# Reading a minibinder interface against a CZB domain, mutation by mutation

Target, a CZB domain-containing protein from Castellaniella (possibly a single domain of it): MQAVIGRVAVGAFLTSVKLDHAIWKNRVYQQIIDGAFETGLSDHTSCRLGKWYYEGLGARFYCHTAGYRAIEAPHAAVHRHGLDALAAGGEGDWDGMMQHLLTMESASREVVNAIDRLQAEAA

Starting minibinder, 66 residues: SKKMKKLIKSIMDELEEEAKELRKKMIPELKAEAKFMEEAYKKDGDIDDDDIKEFMDIAKAILKNN

Predicted structure:
Amino acid sequence: MQAVIGRVAVGAFLTSVKLDHAIWKNRVYQQIIDGAFETGLSDHTSCRLGKWYYEGLGARFYCHTAGYRAIEAPHAAVHRHGLDALAAGGEGDWDGMMQHLLTMESASREVVNAIDRLQAEAA
Amino acid sequence: SKKMKKLIKSIMDELEEEAKELRKKMIPELKAEAKFMEEAYKKDGDIDDDDIKEFMDIAKAILKNN
Repeated sequence: MQAVIGRVAVGAFLTSVKLDHAIWKNRVYQQIIDGAFETGLSDHTSCRLGKWYYEGLGARFYCHTAGYRAIEAPHAAVHRHGLDALAAGGEGDWDGMMQHLLTMESASREVVNAIDRLQAEAA
Repeated sequence: SKKMKKLIKSIMDELEEEAKELRKKMIPELKAEAKFMEEAYKKDGDIDDDDIKEFMDIAKAILKNN
């Protein structure tokens, strides 16, 4: 019963998390284009994936899967390096900003891979 | 700077295209999951109230972001 419920919730949710991160990253890039460099962008614990992961159905039903466990580090890295890129850009450290953006994008691919793995495991 | 802004705008265009494709994918996935929830609920309480609330919160979040 619980495994069925977890499966019902996970498909559309995990796709929507990919959308959330595309939007989140776009906001990082928009801040850079605008020269704003200050933002209320979420960290990895306060976004929808983070809440699902630490407090929601992810923690309840998927905590033992390889895909679930593969999410945490790269997910934290996406948010950390995106915010660090804005901080570096705000200080005029363009090389540091670009290095953080590259790391953010590499971590983002790892999150997508982990999410795809989890979706396959839940199927 | 001009070169950097052009690169960033290109990345943003790719992100918007990715977002568009993800939005197209989510609606049929949500419909399939809602149908599955409906069938599980008809089977004499296979789904508890917490599970329903979590699904509804996810569905609301998806619709709000679209």

The site is almost entirely helical. The binder's first helix runs from a hydrophobic patch around target Tyr29, Ile32 and Ile33, past target Leu19 and Thr15, to target Val8 and Val4. Its second helix lies against target Ile5, Phe13 and Leu57, near target Arg60.

All structures and changes in binding described here are computed predictions, unconfirmed by measurement. Each step mutates the binder and compares the result with the reference, the best design so far.

## Step 1: Aspartate in place of Glu16

Binder Glu16, in the first helix, only grazes target Asn26. The predicted verdict on aspartate is neutral for binding, so the reference stays. The shorter side chain makes a hydrogen bond to target Asn26, which may be worth little when water offers competing partners.

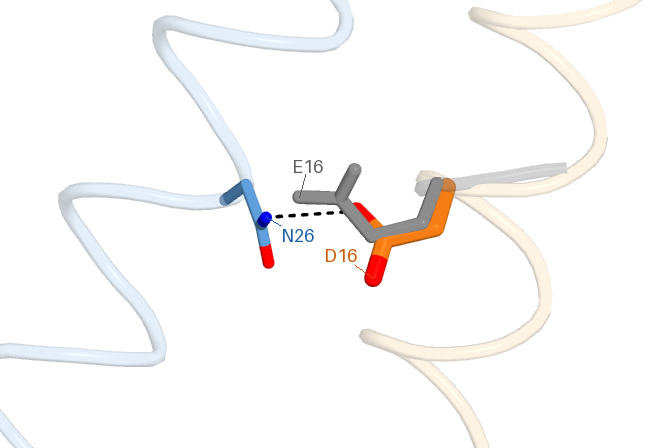
Aspartate in place of binder Glu16 beside target Asn26, with the old side chain gray, the new one orange and the target's residue blue. Only one of the repeated predictions is pictured each time, with dashes for its possible hydrogen bonds; only those that persist from model to model count as bonds in the text.

## Step 2: Glutamine in place of Lys9

Binder Lys9, in the first helix, rests against target Ile33. Glutamine makes for an essentially unchanged binder in the prediction and is not kept. It has no lasting target contact, suggesting that the lysine's contact is dispensable.

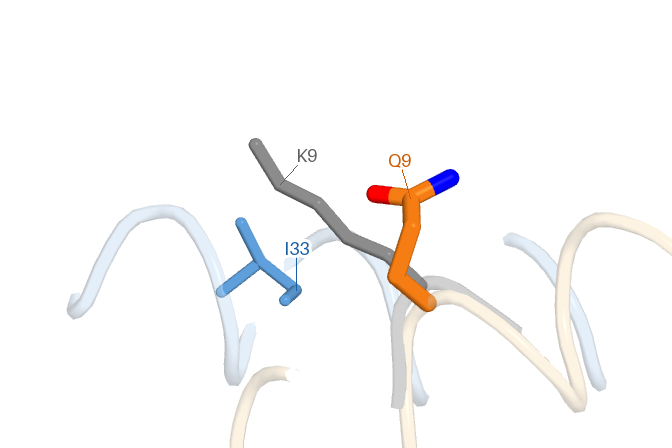
Glutamine in place of binder Lys9, with target Ile33.

## Step 3: Glutamate in place of Lys5, methionine in place of Leu22

Along the first helix, binder Lys5 touches target Ile33, and binder Leu22 lies against target Lys18 and Leu19. The pair seems to diminish predicted affinity and is dropped. The binder cannot be placed reliably, so contacts do not explain the loss or single out either mutation.

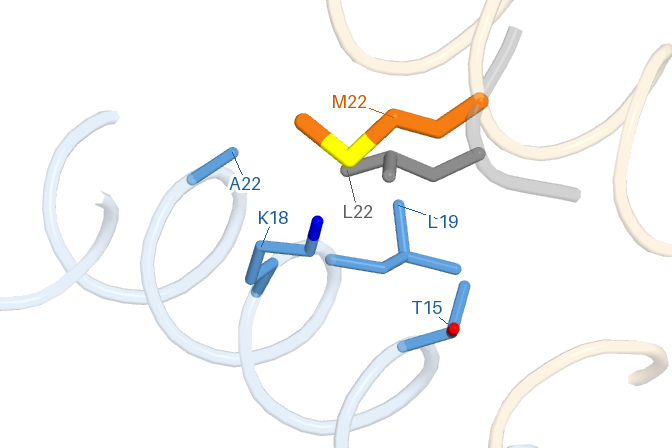
Methionine in place of binder Leu22, with target Thr15, Lys18, Leu19 and Ala22.

## Step 4: Phenylalanine in place of Asp51

Binder Asp51, in the second helix, touches target Ile5 and forms a salt bridge with target Arg60. With phenylalanine, modelled engagement of the target intensifies, and this variant becomes the reference.

The ring covers target Ile5, Gly6, Ala9 and Leu57. Glycine and alanine leave room on a helix surface for a large neighbour, and burying this nonpolar patch probably outweighs giving up the aspartate's salt bridge. Nearby, binder Glu54 gains contact with target Phe13 and a hydrogen bond to target Trp52.

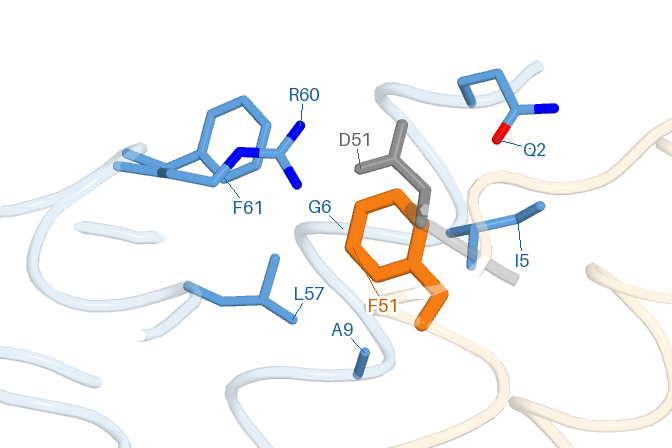
Phenylalanine in place of binder Asp51, with target Ile5, Gly6, Ala9, Leu57 and Arg60.

## Step 5: Methionine in place of Glu54

Binder Glu54, in the second helix, meets target Phe13 and Leu57 and hydrogen-bonds to target Trp52. The model says methionine leaves the interface about as strong, and the reference stands. Methionine loses the hydrogen bond but adds target Ala9 to the packing, plausibly an even trade.

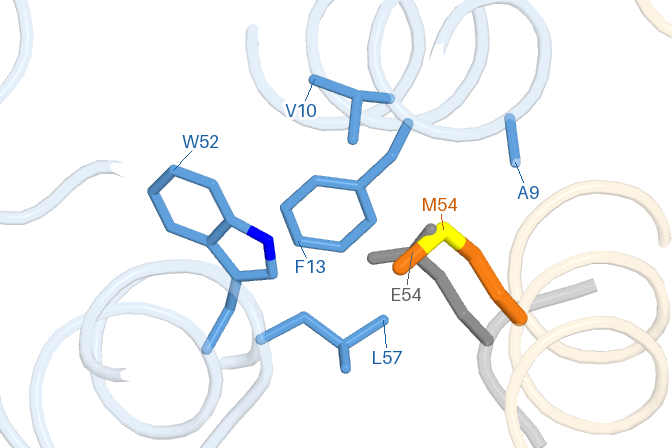
Methionine in place of binder Glu54, with target Ala9, Phe13, Trp52 and Leu57.

## Step 6: Serine in place of Asn65

Binder Asn65, in the C-terminal tail, leans on target Ile23. Carrying serine, the binder is predicted to bind like the reference, which is retained. The smaller residue just brushes that isoleucine, so the contact probably contributes little.

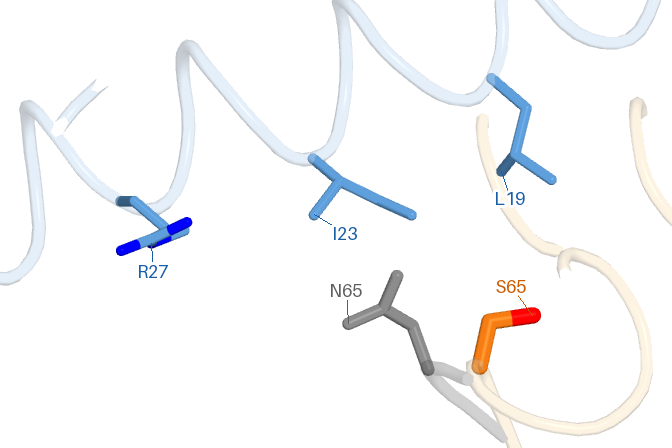
Serine in place of binder Asn65, with target Leu19, Ile23 and Arg27.

## Step 7: Serine in place of Glu16

Binder Glu16 still skims target Asn26. The computed verdict on serine is neutral for binding, and glutamate stays. Serine makes the same marginal contact, suggesting that neither length nor charge matters much here.

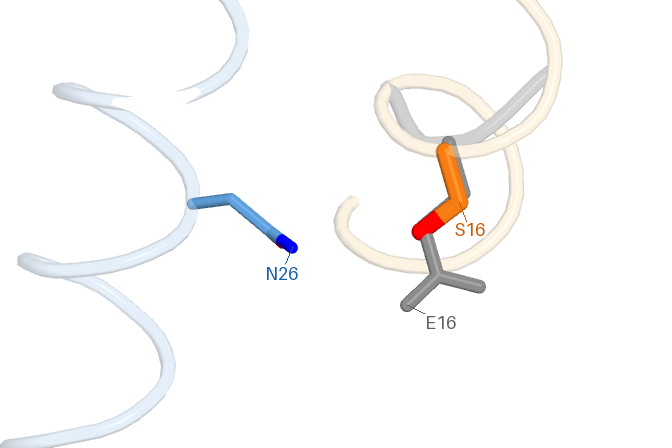
Serine in place of binder Glu16, with target Asn26.

## Step 8: Glutamate in place of Lys5, arginine in place of Glu54

Binder Lys5 meets target Ile33, while binder Glu54 engages target Phe13, Trp52 and Leu57. Against the target, these mutations make for a worse predicted binder and are discarded.

Binder Glu5 still reaches target Ile33, but Arg54 finds no stable partner, and binder Asp50 loses its contact with target Leu57 and its salt bridge to target Arg60. Repulsion between the two arginines could contribute, although neither mutation is tested alone.

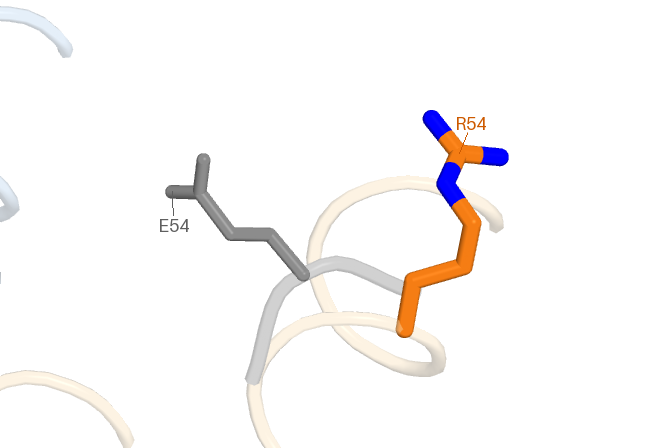
Arginine in place of binder Glu54, with the old binder laid onto the new pose.

## Step 9: Phenylalanines in place of Glu29 and Ala40

In the first helix, binder Glu29 touches target Ala12 and hydrogen-bonds to target Thr15, while binder Ala40 meets target Met1 and Ile5. The two rings appear to lower computed affinity and are not kept.

Binder Phe40 retains the alanine's partners, while Phe29 lies on target Gly11 and Ala12 without the hydrogen bond. Losing that bond may be the cost, but bulk at position 40 cannot be excluded.

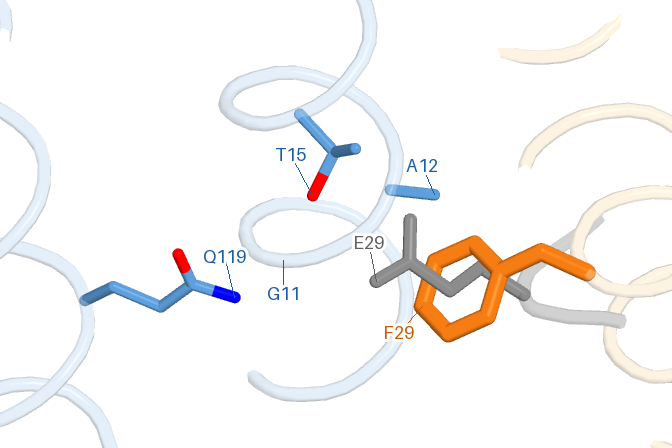
Phenylalanine in place of binder Glu29, with target Gly11, Ala12 and Thr15.

## Step 10: Phenylalanine in place of Glu33

In the current reference, binder Glu33 reaches from the first helix to target Ala9. Predicted engagement of the target grows stronger with phenylalanine, which joins Phe51 in the new reference.

The ring spans target Ile5, Val8 and Ala9. A nonpolar side chain likely suits this surface better than a carboxylate, which is costly to withdraw from water. Both binder helices now bring an aromatic ring to the same patch.

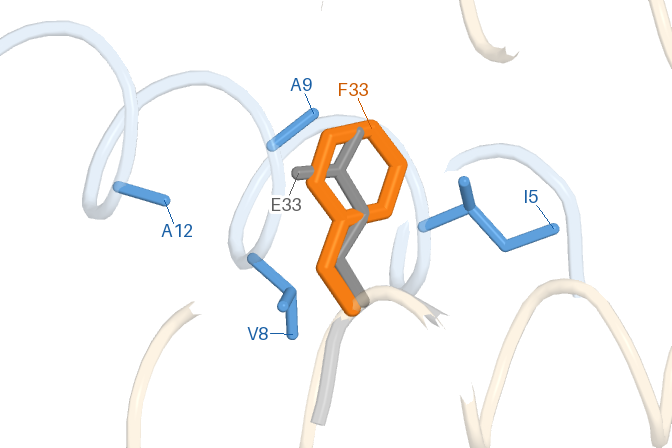
Phenylalanine in place of binder Glu33, with target Ile5, Val8, Ala9 and Ala12.

## Step 11: Threonine in place of Glu54

Binder Glu54 now sits against target Phe13 and Leu57. According to the model, threonine leaves interface strength intact, so the reference is unchanged. It only grazes target Ala9, Phe13 and Leu57, implying that close packing from this position is not essential.

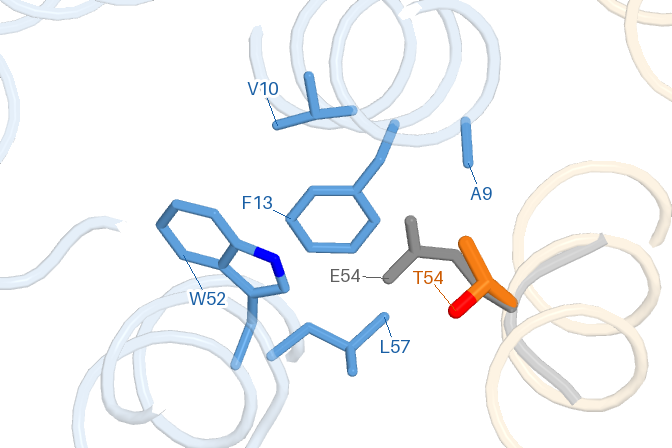
Threonine in place of binder Glu54, with target Ala9, Phe13 and Leu57.

## Step 12: Tyrosine in place of Met37, glycine in place of Ala40

Late in the first helix, binder Met37 brushes target Ile5 and binder Ala40 touches target Met1. Carrying both mutations, the binder is expected to bind far worse than the reference, and they are dropped.

Neither new residue holds a target contact. Glycine may loosen the helix, or tyrosine may fit poorly; the two effects cannot be separated.

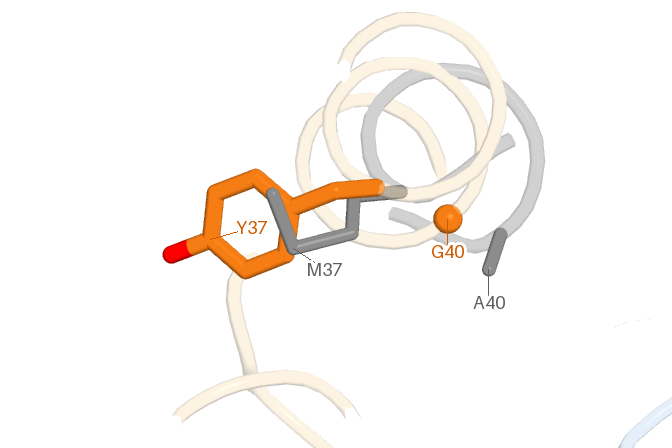
Tyrosine and glycine in place of binder Met37 and Ala40, with the old binder laid onto the new pose.

## Step 13: Glutamate in place of Ile8, phenylalanine in place of Glu54

Binder Ile8, early in the first helix, nestles among target Tyr29, Ile32 and Ile33. Binder Glu54 contacts target Phe13 and Leu57. The predicted verdict is strongly destabilizing for binding, and the reference stays.

No trustworthy arrangement of the complex emerges. Putting a charge into a hydrophobic cluster is the natural suspect, but the phenylalanine may also contribute.

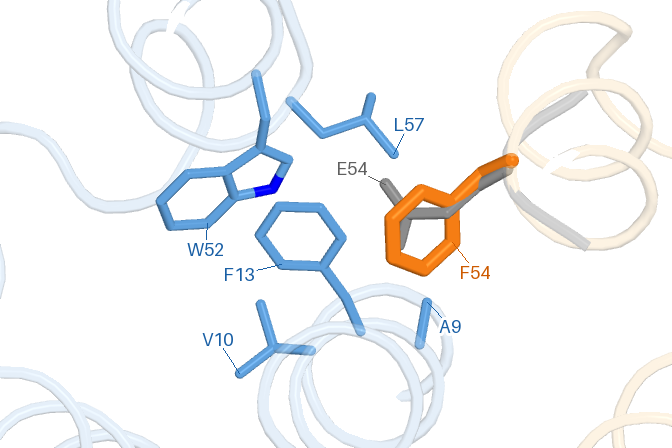
Phenylalanine in place of binder Glu54, with target Ala9, Phe13, Trp52 and Leu57.

## Step 14: Phenylalanine in place of Leu15

Binder Leu15, in the first helix, fits among target Ala22, Lys25, Asn26 and Tyr29. Phenylalanine makes for a far worse binder in the prediction and is rejected.

The ring loses target Ala22 while keeping the other partners. Both side chains are hydrophobic, so shape is the likely issue: branched leucine may settle where a broad, rigid ring cannot.

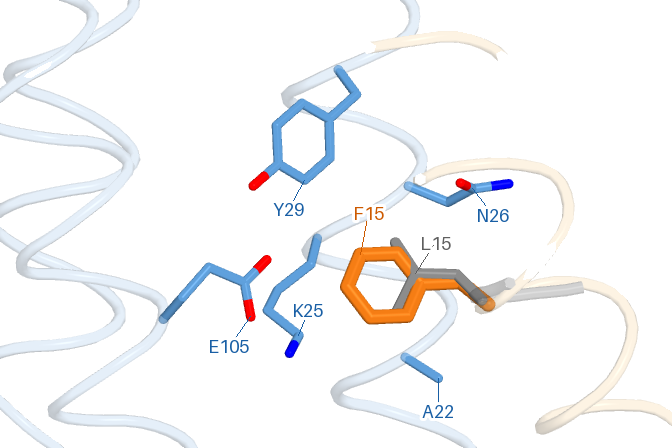
Phenylalanine in place of binder Leu15, with target Ala22, Lys25, Asn26 and Tyr29.

## Step 15: Phenylalanine in place of Ile11, leucine in place of Lys43

Binder Ile11 rests on target Tyr29, while binder Lys43, at the far end of the same helix, scarcely reaches target Met1. Together the mutations seem to diminish modelled affinity sharply, and neither is kept.

Binder Phe11 still meets target Tyr29, and Leu43 has no consistent partner. Binder Met12 loses target Asn26, and binder Met26 and Glu29 lose packing against target Thr15, while contacts form around target Ile5. This suggests a shifted helix, though either mutation could be responsible.

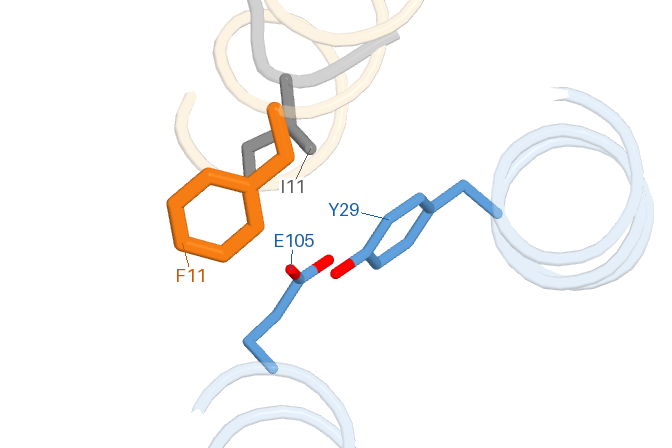
Phenylalanine in place of binder Ile11, with target Tyr29 and Glu105.

## Step 16: Tyrosine in place of Phe51, methionine in place of Glu54

Binder Phe51 covers target Ile5, Gly6, Ala9 and Leu57, and binder Glu54 adjoins target Phe13 and Leu57. The model says the pair strengthens the interface, and both enter the reference.

Tyrosine keeps the same partners, while methionine adds target Ala9, perhaps covering the patch more fully. Methionine alone is neutral in step 5, which hints at a role for tyrosine or the combination, but that comparison uses an earlier reference.

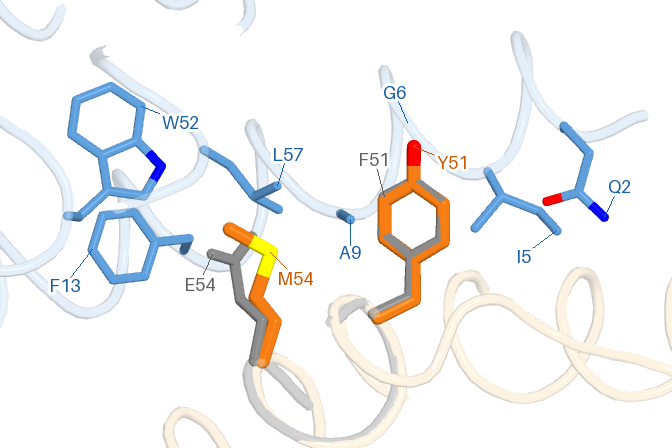
Tyrosine and methionine in place of binder Phe51 and Glu54, with target Ile5, Gly6, Ala9, Phe13 and Leu57.

## Step 17: Serine in place of Lys3, lysine in place of Glu29

Binder Lys3, at the start of the first helix, has no regular target contact. Binder Glu29 lies against target Ala12 and Thr15, hydrogen-bonding to the latter. Computed engagement of the target wanes in this variant, which is set aside.

Binder Ser3 likewise has no partner, and Lys29 keeps the packing but loses the hydrogen bond, making it the likelier cause.

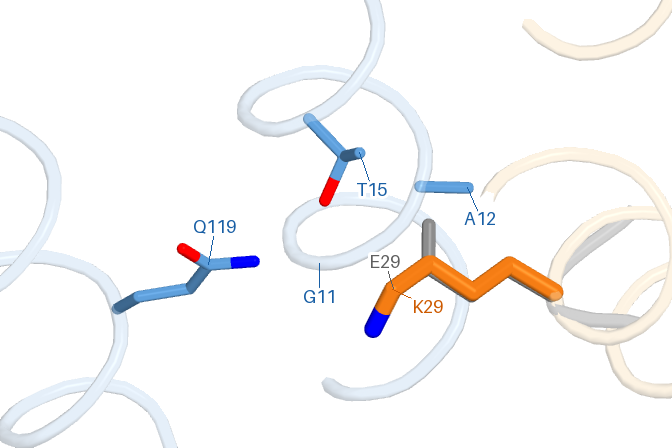
Lysine in place of binder Glu29, with target Gly11, Ala12, Thr15 and Gln119.

## Step 18: Lysine in place of Glu29

Binder Glu29, with its hydrogen bond to target Thr15, now changes alone. Carrying lysine, the binder is predicted to bind worse than the reference, so glutamate stays.

Lysine again touches target Ala12 and Thr15 without the bond, and the decline does not require the serine at position 3. Unlike glutamate, lysine's side chain cannot accept a hydrogen bond. Nor can the phenylalanine of step 9, so a missing acceptor is a consistent explanation.

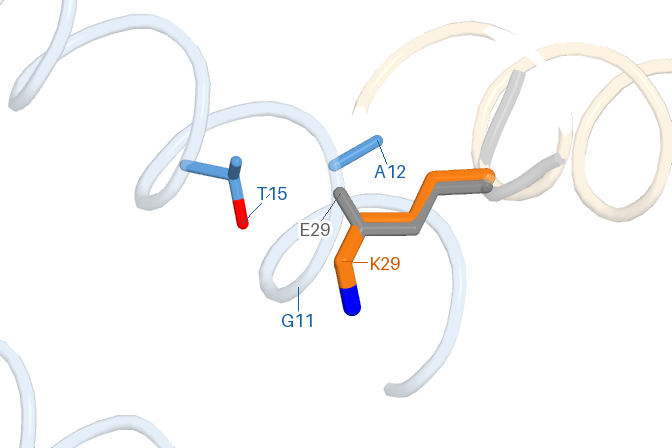
Lysine in place of binder Glu29, with target Gly11, Ala12 and Thr15.

## The resulting design

The best design comes from step 16, with phenylalanine in place of Glu33, tyrosine in place of Asp51 and methionine in place of Glu54. It is predicted to bind far better than the starting design, and its interface is modelled with confidence.

Final sequence: SKKMKKLIKSIMDELEEEAKELRKKMIPELKAFAKFMEEAYKKDGDIDDDYIKMFMDIAKAILKNN

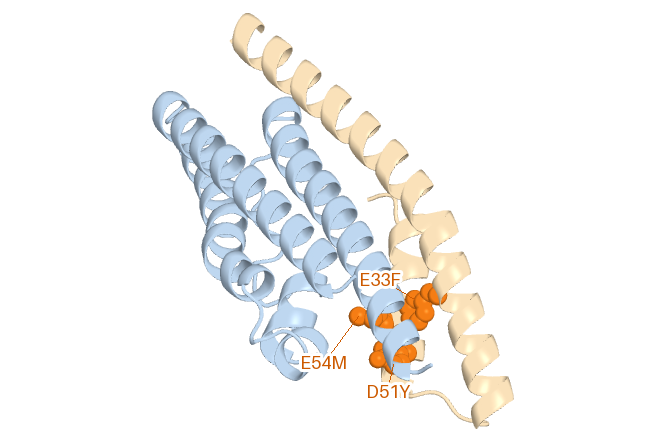
The whole final complex, with the target pale blue, the binder pale orange and side chains that differ from the start as orange spheres.

## What this target wants from a binder

The predictions favor aromatic side chains at binder positions 33 and 51, covering the nonpolar surface around target Ile5 and Ala9. Binder position 54 tolerates glutamate, threonine or methionine, with methionine alongside Tyr51 in the best combination.

Along the first helix, they favor keeping binder Leu15 against target Ala22 and Tyr29, and a hydrogen-bond acceptor such as binder Glu29 facing target Thr15. Retaining the aliphatic binder residues Ile8, Ile11 and Leu22 also looks prudent, though that evidence comes from paired mutations. The polar swaps tried at binder positions 9, 16 and 65 make little predicted difference.

The clearest things to avoid in the binder are phenylalanine at 15 and lysine at 29. Glutamate at 5 or 8, phenylalanine at 11, arginine or phenylalanine at 54, and tyrosine at 37 with glycine at 40 appear only in unfavorable pairs and deserve caution. Aromatic rings seem to help where they replace a charge over nonpolar surface, and can hurt where an aliphatic side chain already fits.